Designing a nanobody against 5-carboxymethyl-2-hydroxymuconate isomerase

The site on this alphaproteobacterial 5-carboxymethyl-2-hydroxymuconate isomerase is a largely helical surface where small nonpolar side chains lie among charged ones. A binder has to cover the nonpolar patches while compensating the nearby charges for the water they lose. All structures and binding effects here are computed, and none of these nanobodies was made or assayed.

Target sequence: MPHVIVEYSANLEDTLDVSGLIDDVHRCAIDSKVADIAAIRTRAERRSNARVGDGNPANAFVHVTARLRIGRSEEIRTALAEALLAVIDKRMTRAFEKHPTAITVEIEEIDNITARKNTVRSAAGRAA

Starting nanobody: EVQLVESGGGLVQAGGSLRLSCVASGITIGGHRMAWYRQPPGNERDWVATILKGYTFYADSVKGRFTVSRDNAKNTLYLQMNSLEPEDTATYYCWDSGAQIWGQGTLVTVSS

Predicted structure:
């Protein structure tokens, strides 16, 4: 059950390829091996009402939350956070030219007691 | 004044190697996320590599050929470029996440 949630300020819409960012973030989550591919859900939310830093309208943000079930080591969670930051660096090239941007990646853990899920079925990981 | 100054570019034959340097002044880069980008002639700037806390990440087109590193004592970021190809011809820029600034760029030309 990874939920990977990208939030971004609306002033990035002309410089950020959001669809490409979602694809790369999703691939990053798959490659991290933190969960079955069938359980990964990645999405982006455009935030039209934002204030960043001193409130200058040029200031922007990108925030990625990767919500995982508890049980991954600090090393695994750190490696995922660092990889997600690099994915953002790749996609933010044009945006960094125009916008001072606050970037945060957070790995959140939820316990196994209160989480329930169904998944899409996946042939790739289930043959064994 | 906070500055990043790239150097080490030049003309090199395909298959050759170059090492780029990015010297920071006015800030200490240790611990900062830093990146290399490149802008091929007539094209948009592309991401090349990122380094943070010893983790390194590379664009698929350069993985295995390029190595990003830093020397905190010299306040310098490096890009070691091996097995250079004509497609690597570009102006290379370094970027620092702490100050959110670019250097002026250094030109690399790879001839066939």
């Amino acid at each position: 059950m990874p939920h990977v949630i990208v939030e971004y300020s609306a002033n990035l819409e002309d410089t950020l390829d959001v669809s490409g960012l979602i694809d790369d973030v999703h691939r990053c989550a798959i490659d991290s091996k933190v969960a079955d591919i069938a359980a990964i859900r990645t999405r982006a939310e455009r935030r039209s009402n934002a204030r960043v830093g001193d409130g200058n309208p040029a200031n922007a943000f990108v925030h990625v939350t990767a919500r995982l079930r508890i049980g991954r080591s600090e090393e695994i969670r750190t490696a995922l956070a660092e990889a997600l930051l690099a994915v953002i660096d790749k996609r933010m090239t044009r945006a960094f030219e125009k916008h001072p941007t606050a970037i945060t990646v957070e790995i959140e853990e939820i316990d196994n007691i209160t989480a329930r899920k169904n998944t899409v079925r996946s042939a790739a990981g289930r043959a064994a | 004044e906070v500055q990043l100054v790239e150097s080490g570019g030049g003309l090199v034959q395909a298959g050759g190697s170059l090492r780029l340097s990015c010297v920071a002044s006015g800030i200490t880069i240790g611990g900062h996320r830093m990146a290399w980008y490149r802008q091929p002639p007539g094209n948009e700037r592309d991401w090349v590599a990122t380094i943070l806390k010893g983790y390194t990440f590379y664009a698929d087109s350069v993985k295995g050929r390029f190595t990003v590193s830093r020397d905190n004592a010299k306040n310098t970021l490096y890009l070691q470029m091996n097995s250079l190809e004509p497609e690597d011809t570009a102006t290379y820029y370094c970027w620092d996440s702490g100050a959110q600034i670019w250097g002026q760029g250094t030109l690399v030309t790879v001839s066939s």

Numbering runs sequentially along each chain, without an antibody scheme. At the start, the nanobody's CDR2 lies along the target helix from Thr78 to Asp89, and Arg33 of CDR1 pairs with that aspartate. Framework residues Tyr37, Arg45 and Trp47 cover the target from Asp89 to Glu97. The nanobody's Trp95 and Trp102 meet target Phe96, and its Gln100 reaches target Pro100 and Thr101. Every change is made in the nanobody, and each mutant is built on and compared with the best design so far.

1. The first mutant combines Gly30Ser, Gly54Lys, Tyr55Phe and Gly98Asp. Of the old residues, only Tyr55 in CDR2 steadily touches the target, at Thr78, Ala79 and Glu82. The mutant scores below the starting design and is set aside. Phe55 keeps the same partners and the other new residues find none, while the nanobody's Thr50 loses its packing against target Ala86. The cost cannot be assigned to any one change.

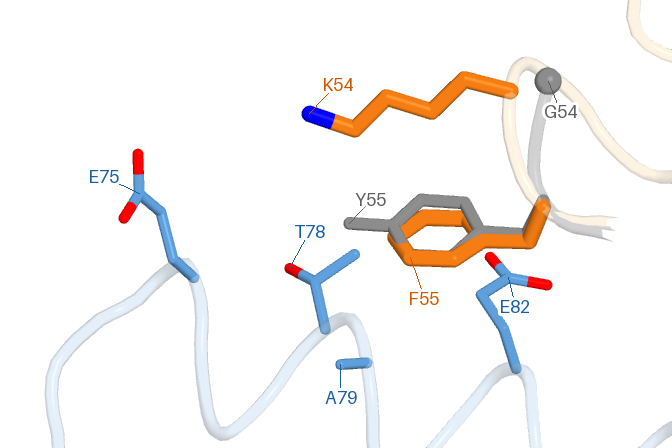
Tyr55Phe and Gly54Lys near target Thr78, Ala79 and Glu82, with old side chains in gray, new ones in orange and target residues in blue. The close-ups each come from a single predicted structure, whose polar contacts are dashed; the text follows the consensus of the predictions, so the two can differ.

2. Arg33Ser, Tyr55Thr, Phe57Arg and Trp95Phe span all three CDRs. Arg33 lies against target Leu85 and forms a salt bridge to Asp89, Tyr55 and Phe57 cover the helix from Thr78 to Ala86, and Trp95 meets target Phe96. The modelled interaction gets much weaker. No reliable binding geometry emerges, plausibly because an ion pair and much of the aromatic packing go at once.

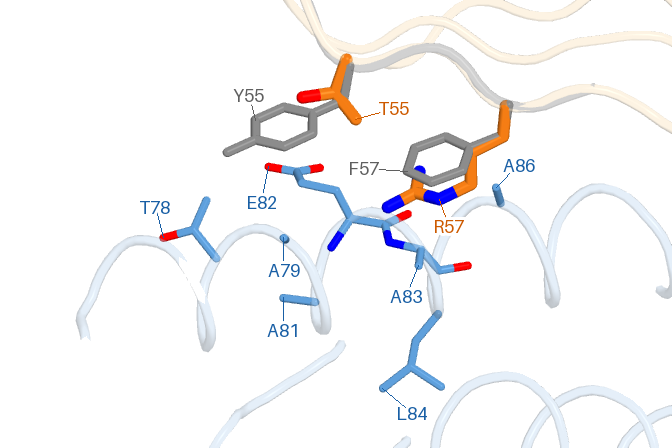
Phe57Arg and Tyr55Thr, superimposed on the earlier pose beside target Ala79, Glu82, Ala83 and Ala86.

3. Leu52Arg replaces a CDR2 leucine that rests against target Glu82. The change is predicted to improve binding, and this becomes the best design so far. Arg52 keeps the packing and adds a salt bridge to Glu82. The likely gain is that a carboxylate formerly facing plain hydrocarbon now has a polar partner.

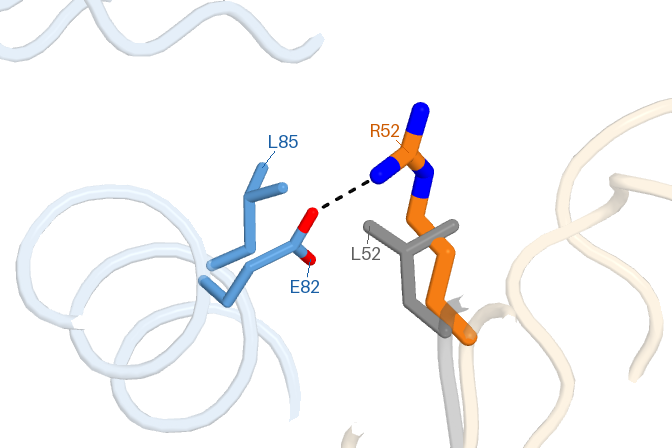
Leu52Arg beside target Glu82 and Leu85.

4. Arg33Asp reverses the charge facing target Asp89, and Tyr55Arg replaces the ring over target Thr78, Ala79 and Glu82. This mutant ranks far lower. The nanobody adopts a different pose, in which neither new residue holds a contact. Repulsion between Asp33 and target Asp89 could disfavor the original arrangement, although the lost ring may matter as well.

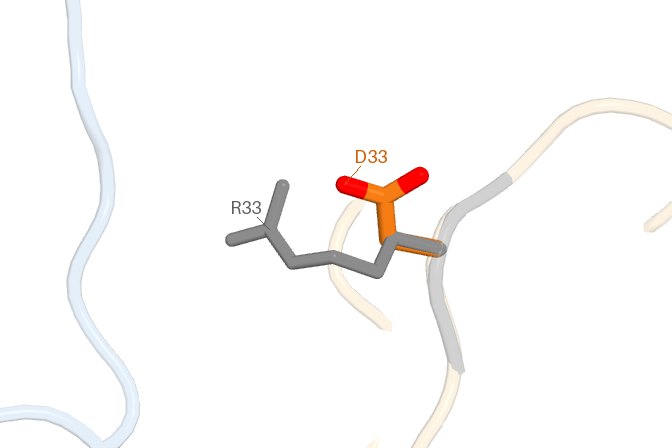
Arg33Asp, with the old binder superimposed on the new pose and no target residue near enough to draw.

5. Lys53Tyr alters a CDR2 residue with no stable target contact. The ranking is essentially unchanged, and lysine stays. The tyrosine also fails to engage the target, which probably explains why trading a charge for a ring matters so little.

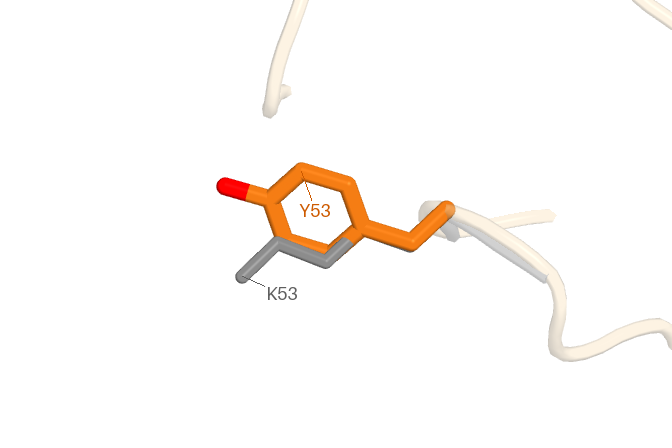
Lys53Tyr, with no target residue within drawing distance.

6. Arg33Gln and Arg52Tyr replace the salt-bridge partners of target Asp89 and Glu82, while Tyr55His and Phe57Tyr alter the rings on the helix. Together they are predicted to impair binding severely. The nanobody cannot be placed with confidence, so there are no new contacts to read. Removing both positive charges opposite an acidic stretch is one reasonable explanation.

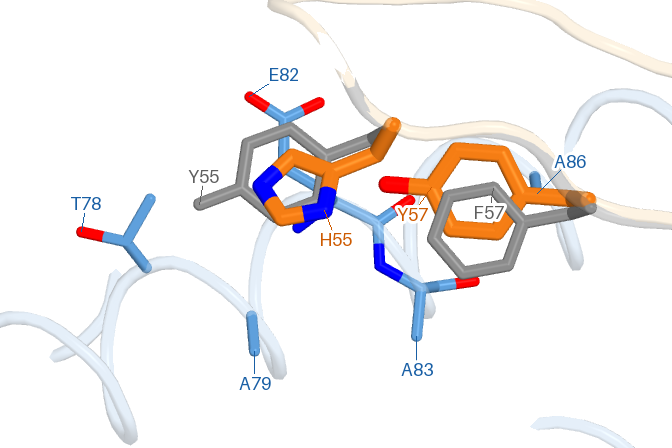
Phe57Tyr and Tyr55His, overlaid on the earlier pose near target Thr78, Ala79, Glu82, Ala83 and Ala86.

7. Arg52Asn comes with Phe57Tyr. The arginine pairs with target Glu82, and the phenylalanine lies over target Glu82, Ala83 and Ala86. The mutant scores about level with the best design so far and is not adopted. Asn52 packs against Glu82 and hydrogen-bonds to it, while Tyr57 keeps the ring contacts and adds a hydrogen bond to the Ala83 backbone. A neutral partner may thus suffice for Glu82, though the changes could be offsetting each other.

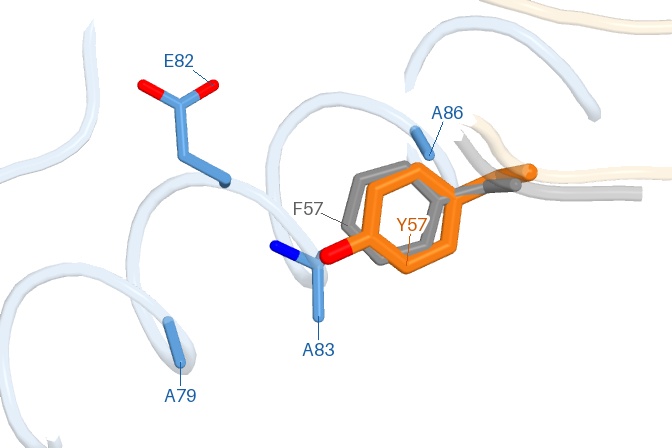
Phe57Tyr against target Ala79, Glu82, Ala83 and Ala86.

8. Arg33Phe, Arg52Ser, Tyr55Phe and Phe57Leu replace the arginines at target Asp89 and Glu82 and the rings over the target's alanines. The result scores far below the best design so far, with no dependable pose. Phenylalanine cannot pair with a carboxylate, and leucine offers less flat surface than a ring, so either substitution could contribute.

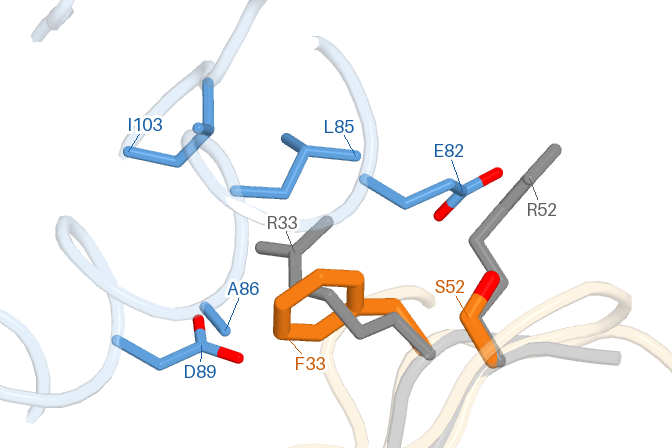
Arg33Phe and Arg52Ser, placed on the earlier pose near target Glu82, Leu85 and Asp89.

9. Arg52Tyr and Tyr55Gln change the residue paired with target Glu82 and the ring that covers target Thr78 and Ala79. Predicted binding is greatly impaired, and no convincing complex forms in the model. Arg33 is still present, so it apparently cannot hold the interface when these CDR2 positions are altered in this way.

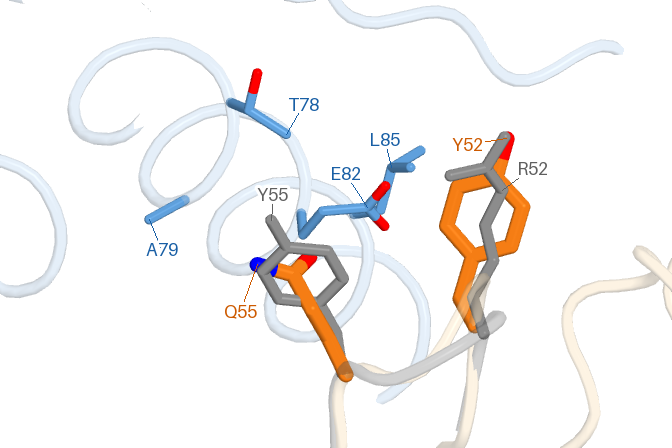
Arg52Tyr and Tyr55Gln, overlaid on the earlier pose with target Thr78, Ala79, Glu82 and Leu85.

10. Thr50Asn, Arg52His, Tyr55Arg and Phe57Asn all fall in CDR2. Thr50 touches target Ala86 and hydrogen-bonds to Asp89, and the other three surround target Glu82. The mutant ranks much lower. Its placement is uncertain, but polar side chains would probably be poor substitutes for rings lying on alanine methyl groups.

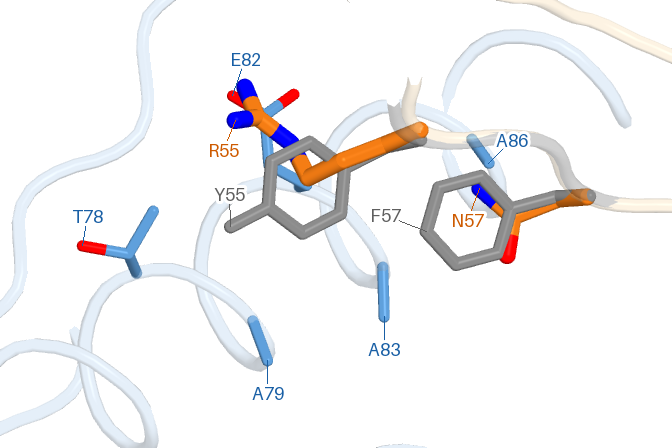
Tyr55Arg and Phe57Asn, set on the earlier pose beside target Ala79, Glu82, Ala83 and Ala86.

11. Arg52Lys, Tyr55Lys and Phe57Pro change the cluster around target Glu82. Gln100Arg joins them, replacing a CDR3 residue that touches target Pro100 and hydrogen-bonds to the Thr101 backbone. The modelled interaction becomes far weaker, without a trustworthy pose. Extra positive charge does not seem to make up for lost aromatic packing, and proline may also distort the backbone.

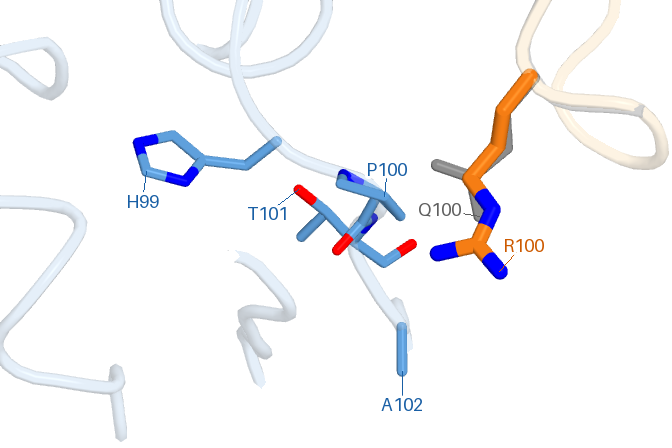
Gln100Arg, superimposed on the earlier pose near target His99, Pro100, Thr101 and Ala102.

12. Arg52Thr shortens the partner of target Glu82, and Gly98Asn alters a CDR3 position with no steady contact. This mutant ranks higher, and both changes are carried forward. Thr52 packs against Glu82 and hydrogen-bonds to it, Asn98 stays out of contact, and the nanobody's Gln100 loses its packing against target Pro100. The salt bridge is therefore dispensable in the model. A short hydroxyl side chain may fit well here, but an indirect effect of Asn98 is also possible.

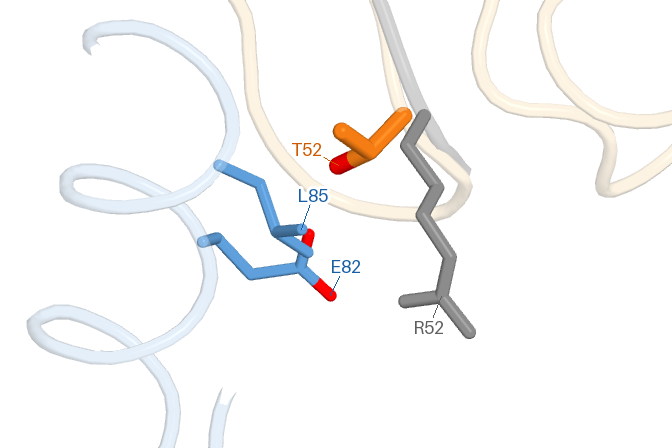
Arg52Thr beside target Glu82 and Leu85.

13. Gly31Asn changes a CDR1 glycine with no lasting contact, and Phe57Tyr adds a hydroxyl to the ring over target Glu82, Ala83 and Ala86. The pair scores far below the best design so far. The contacts do not explain this: Asn31 makes none, and Tyr57 keeps its packing and bonds to the Ala83 backbone, as in mutant 7. The loop may need glycine's flexibility, or tyrosine may be less suitable in this background.

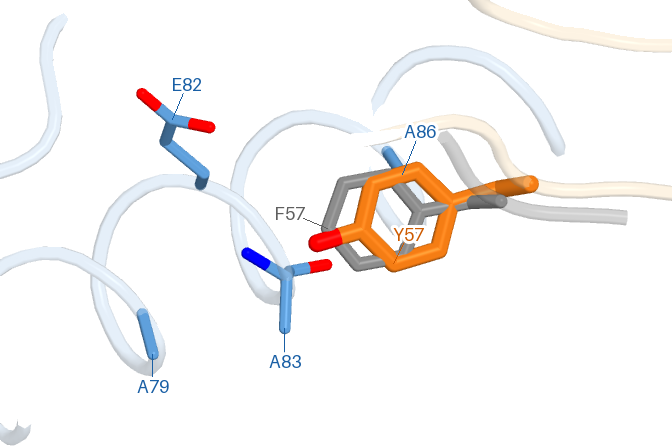
Phe57Tyr with target Ala79, Glu82, Ala83 and Ala86.

14. Tyr55Phe, now alone, removes the hydroxyl from the ring on target Thr78, Ala79 and Glu82. Predicted binding holds about steady, and tyrosine is retained. Phe55 touches the same residues, suggesting that the ring does the work. This also hints that the cost in mutant 1 comes from its other changes.

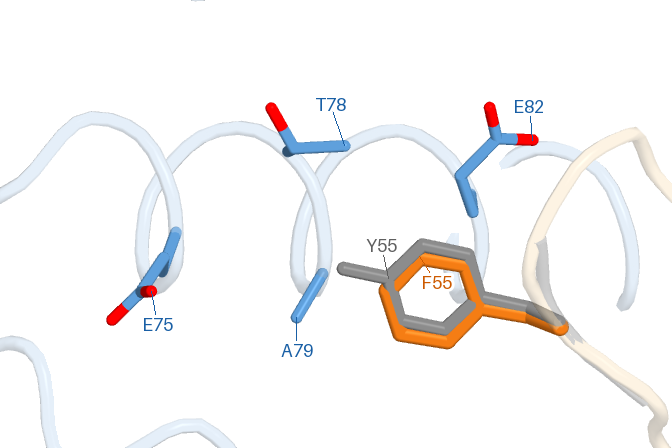
Tyr55Phe near target Glu75, Thr78, Ala79 and Glu82.

15. Phe57Ser puts a small polar residue in place of the ring spanning target Glu82, Ala83 and Ala86. The modelled interaction gets much weaker. Ser57 only grazes Ala86, and the neighboring Tyr55 loses target Ala79, although Gln100 regains target Pro100. The phenyl ring probably both covers the alanine patch and helps seat Tyr55.

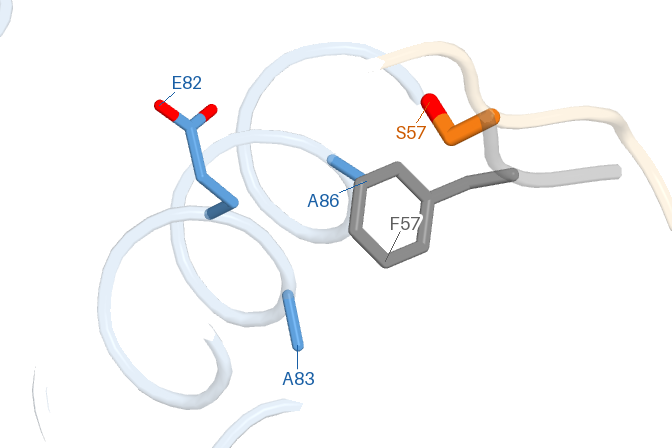
Phe57Ser opposite target Glu82, Ala83 and Ala86.

16. Gly30Ser, Thr52Ser, Lys53Tyr and Ser97Gly arrive together. Among the old residues only Thr52 engages the target, at Glu82. The mutant scores above the best design so far and takes its place. Ser52 keeps the hydrogen bond without the packing, Tyr53 brushes Glu82, and Ser30 and Gly97 make no steady contact. Elsewhere, framework Glu44 now meets target Arg94, and Gln100 packs against target Pro100 again. A small adjustment across the interface may be responsible, but no single change can take the credit.

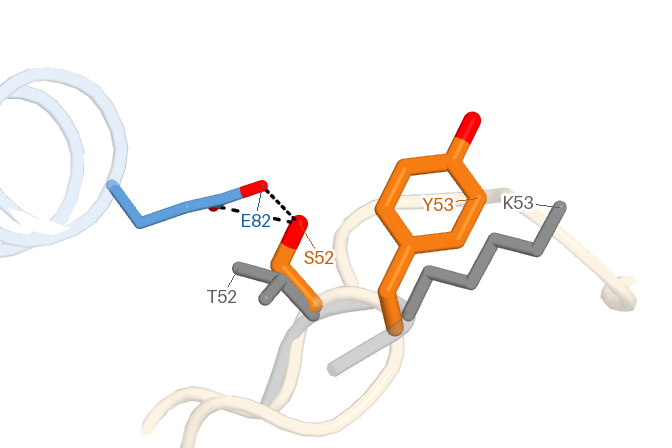
Thr52Ser and Lys53Tyr beside target Glu82.

17. Tyr53Phe alters the ring that skims target Glu82, and Phe57Val replaces the one covering target Glu82, Ala83 and Ala86. These changes are predicted to impair binding sharply. Phe53 keeps the light contact, but Val57 reaches only Ala86. The nanobody's Trp47 now also touches Ala86, while its Glu44 loses packing against target Arg94. As with serine, reduced coverage at position 57 is the likeliest cause.

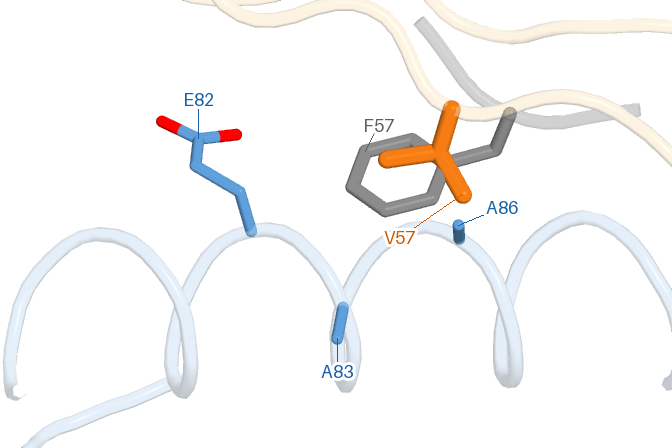
Phe57Val facing target Glu82, Ala83 and Ala86.

18. Thr50Val replaces the hydrogen-bond partner of target Asp89, and Tyr55Asn replaces the ring on target Thr78, Ala79 and Glu82. The mutant ranks far lower, and its pose is unresolved. Valine resembles threonine in shape but cannot make the bond, and asparagine lacks the ring's broad surface. Either loss, or both, could account for the drop.

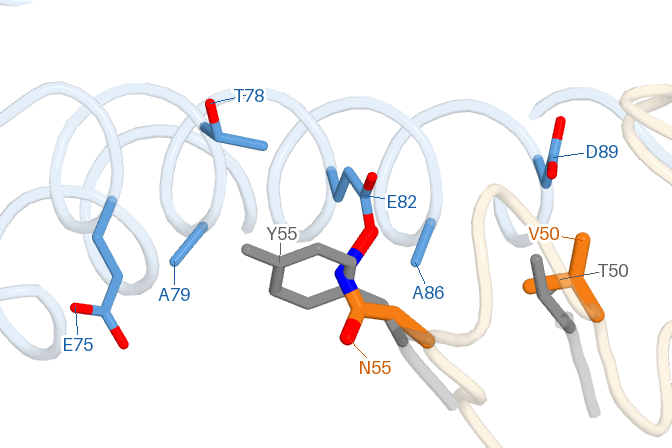
Tyr55Asn and Thr50Val, overlaid on the earlier pose with target Thr78, Ala79, Glu82, Ala86 and Asp89.

The best design overall is mutant 16, which differs from the start by Gly30Ser, Leu52Ser, Lys53Tyr, Ser97Gly and Gly98Asn. It ranks far higher than the starting nanobody, and its interface is predicted with confidence.

Final nanobody: EVQLVESGGGLVQAGGSLRLSCVASGITISGHRMAWYRQPPGNERDWVATISYGYTFYADSVKGRFTVSRDNAKNTLYLQMNSLEPEDTATYYCWDGNAQIWGQGTLVTVSS

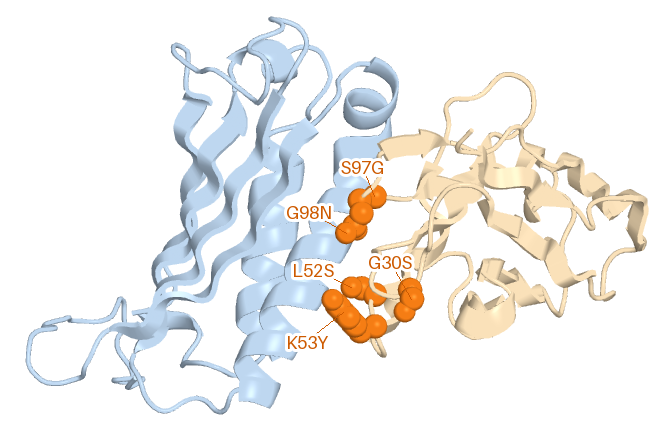
The whole final complex, with the target in pale blue, the binder in pale orange and side chains that differ from the start as orange spheres.

The predictions favor a binder that lays aromatic rings over the target's alanines and gives the adjacent carboxylates polar partners. Position 55 accepts tyrosine or phenylalanine over target Thr78 and Ala79. At position 57, over target Ala83 and Ala86, phenylalanine is the best-supported choice, and tyrosine remains uncertain. Position 52 favors a side chain that can bond to target Glu82: arginine improves on leucine, and threonine and serine appear in still higher-ranked designs, alongside other changes.

Around target Asp89, the predictions support keeping the positive charge of Arg33 and the hydroxyl of Thr50, though neither is ever changed alone. The nanobody's Tyr37, Trp47, Trp95 and Gln100 complete the interface, with salt bridges from Glu44 to target Arg94 and from Arg45 to target Glu97, but their individual contributions are unknown. The changes to avoid are small side chains at position 57 and, on the evidence of combined changes, nonaromatic polar residues at 55, an acid at 33 and possibly the loss of Gly31.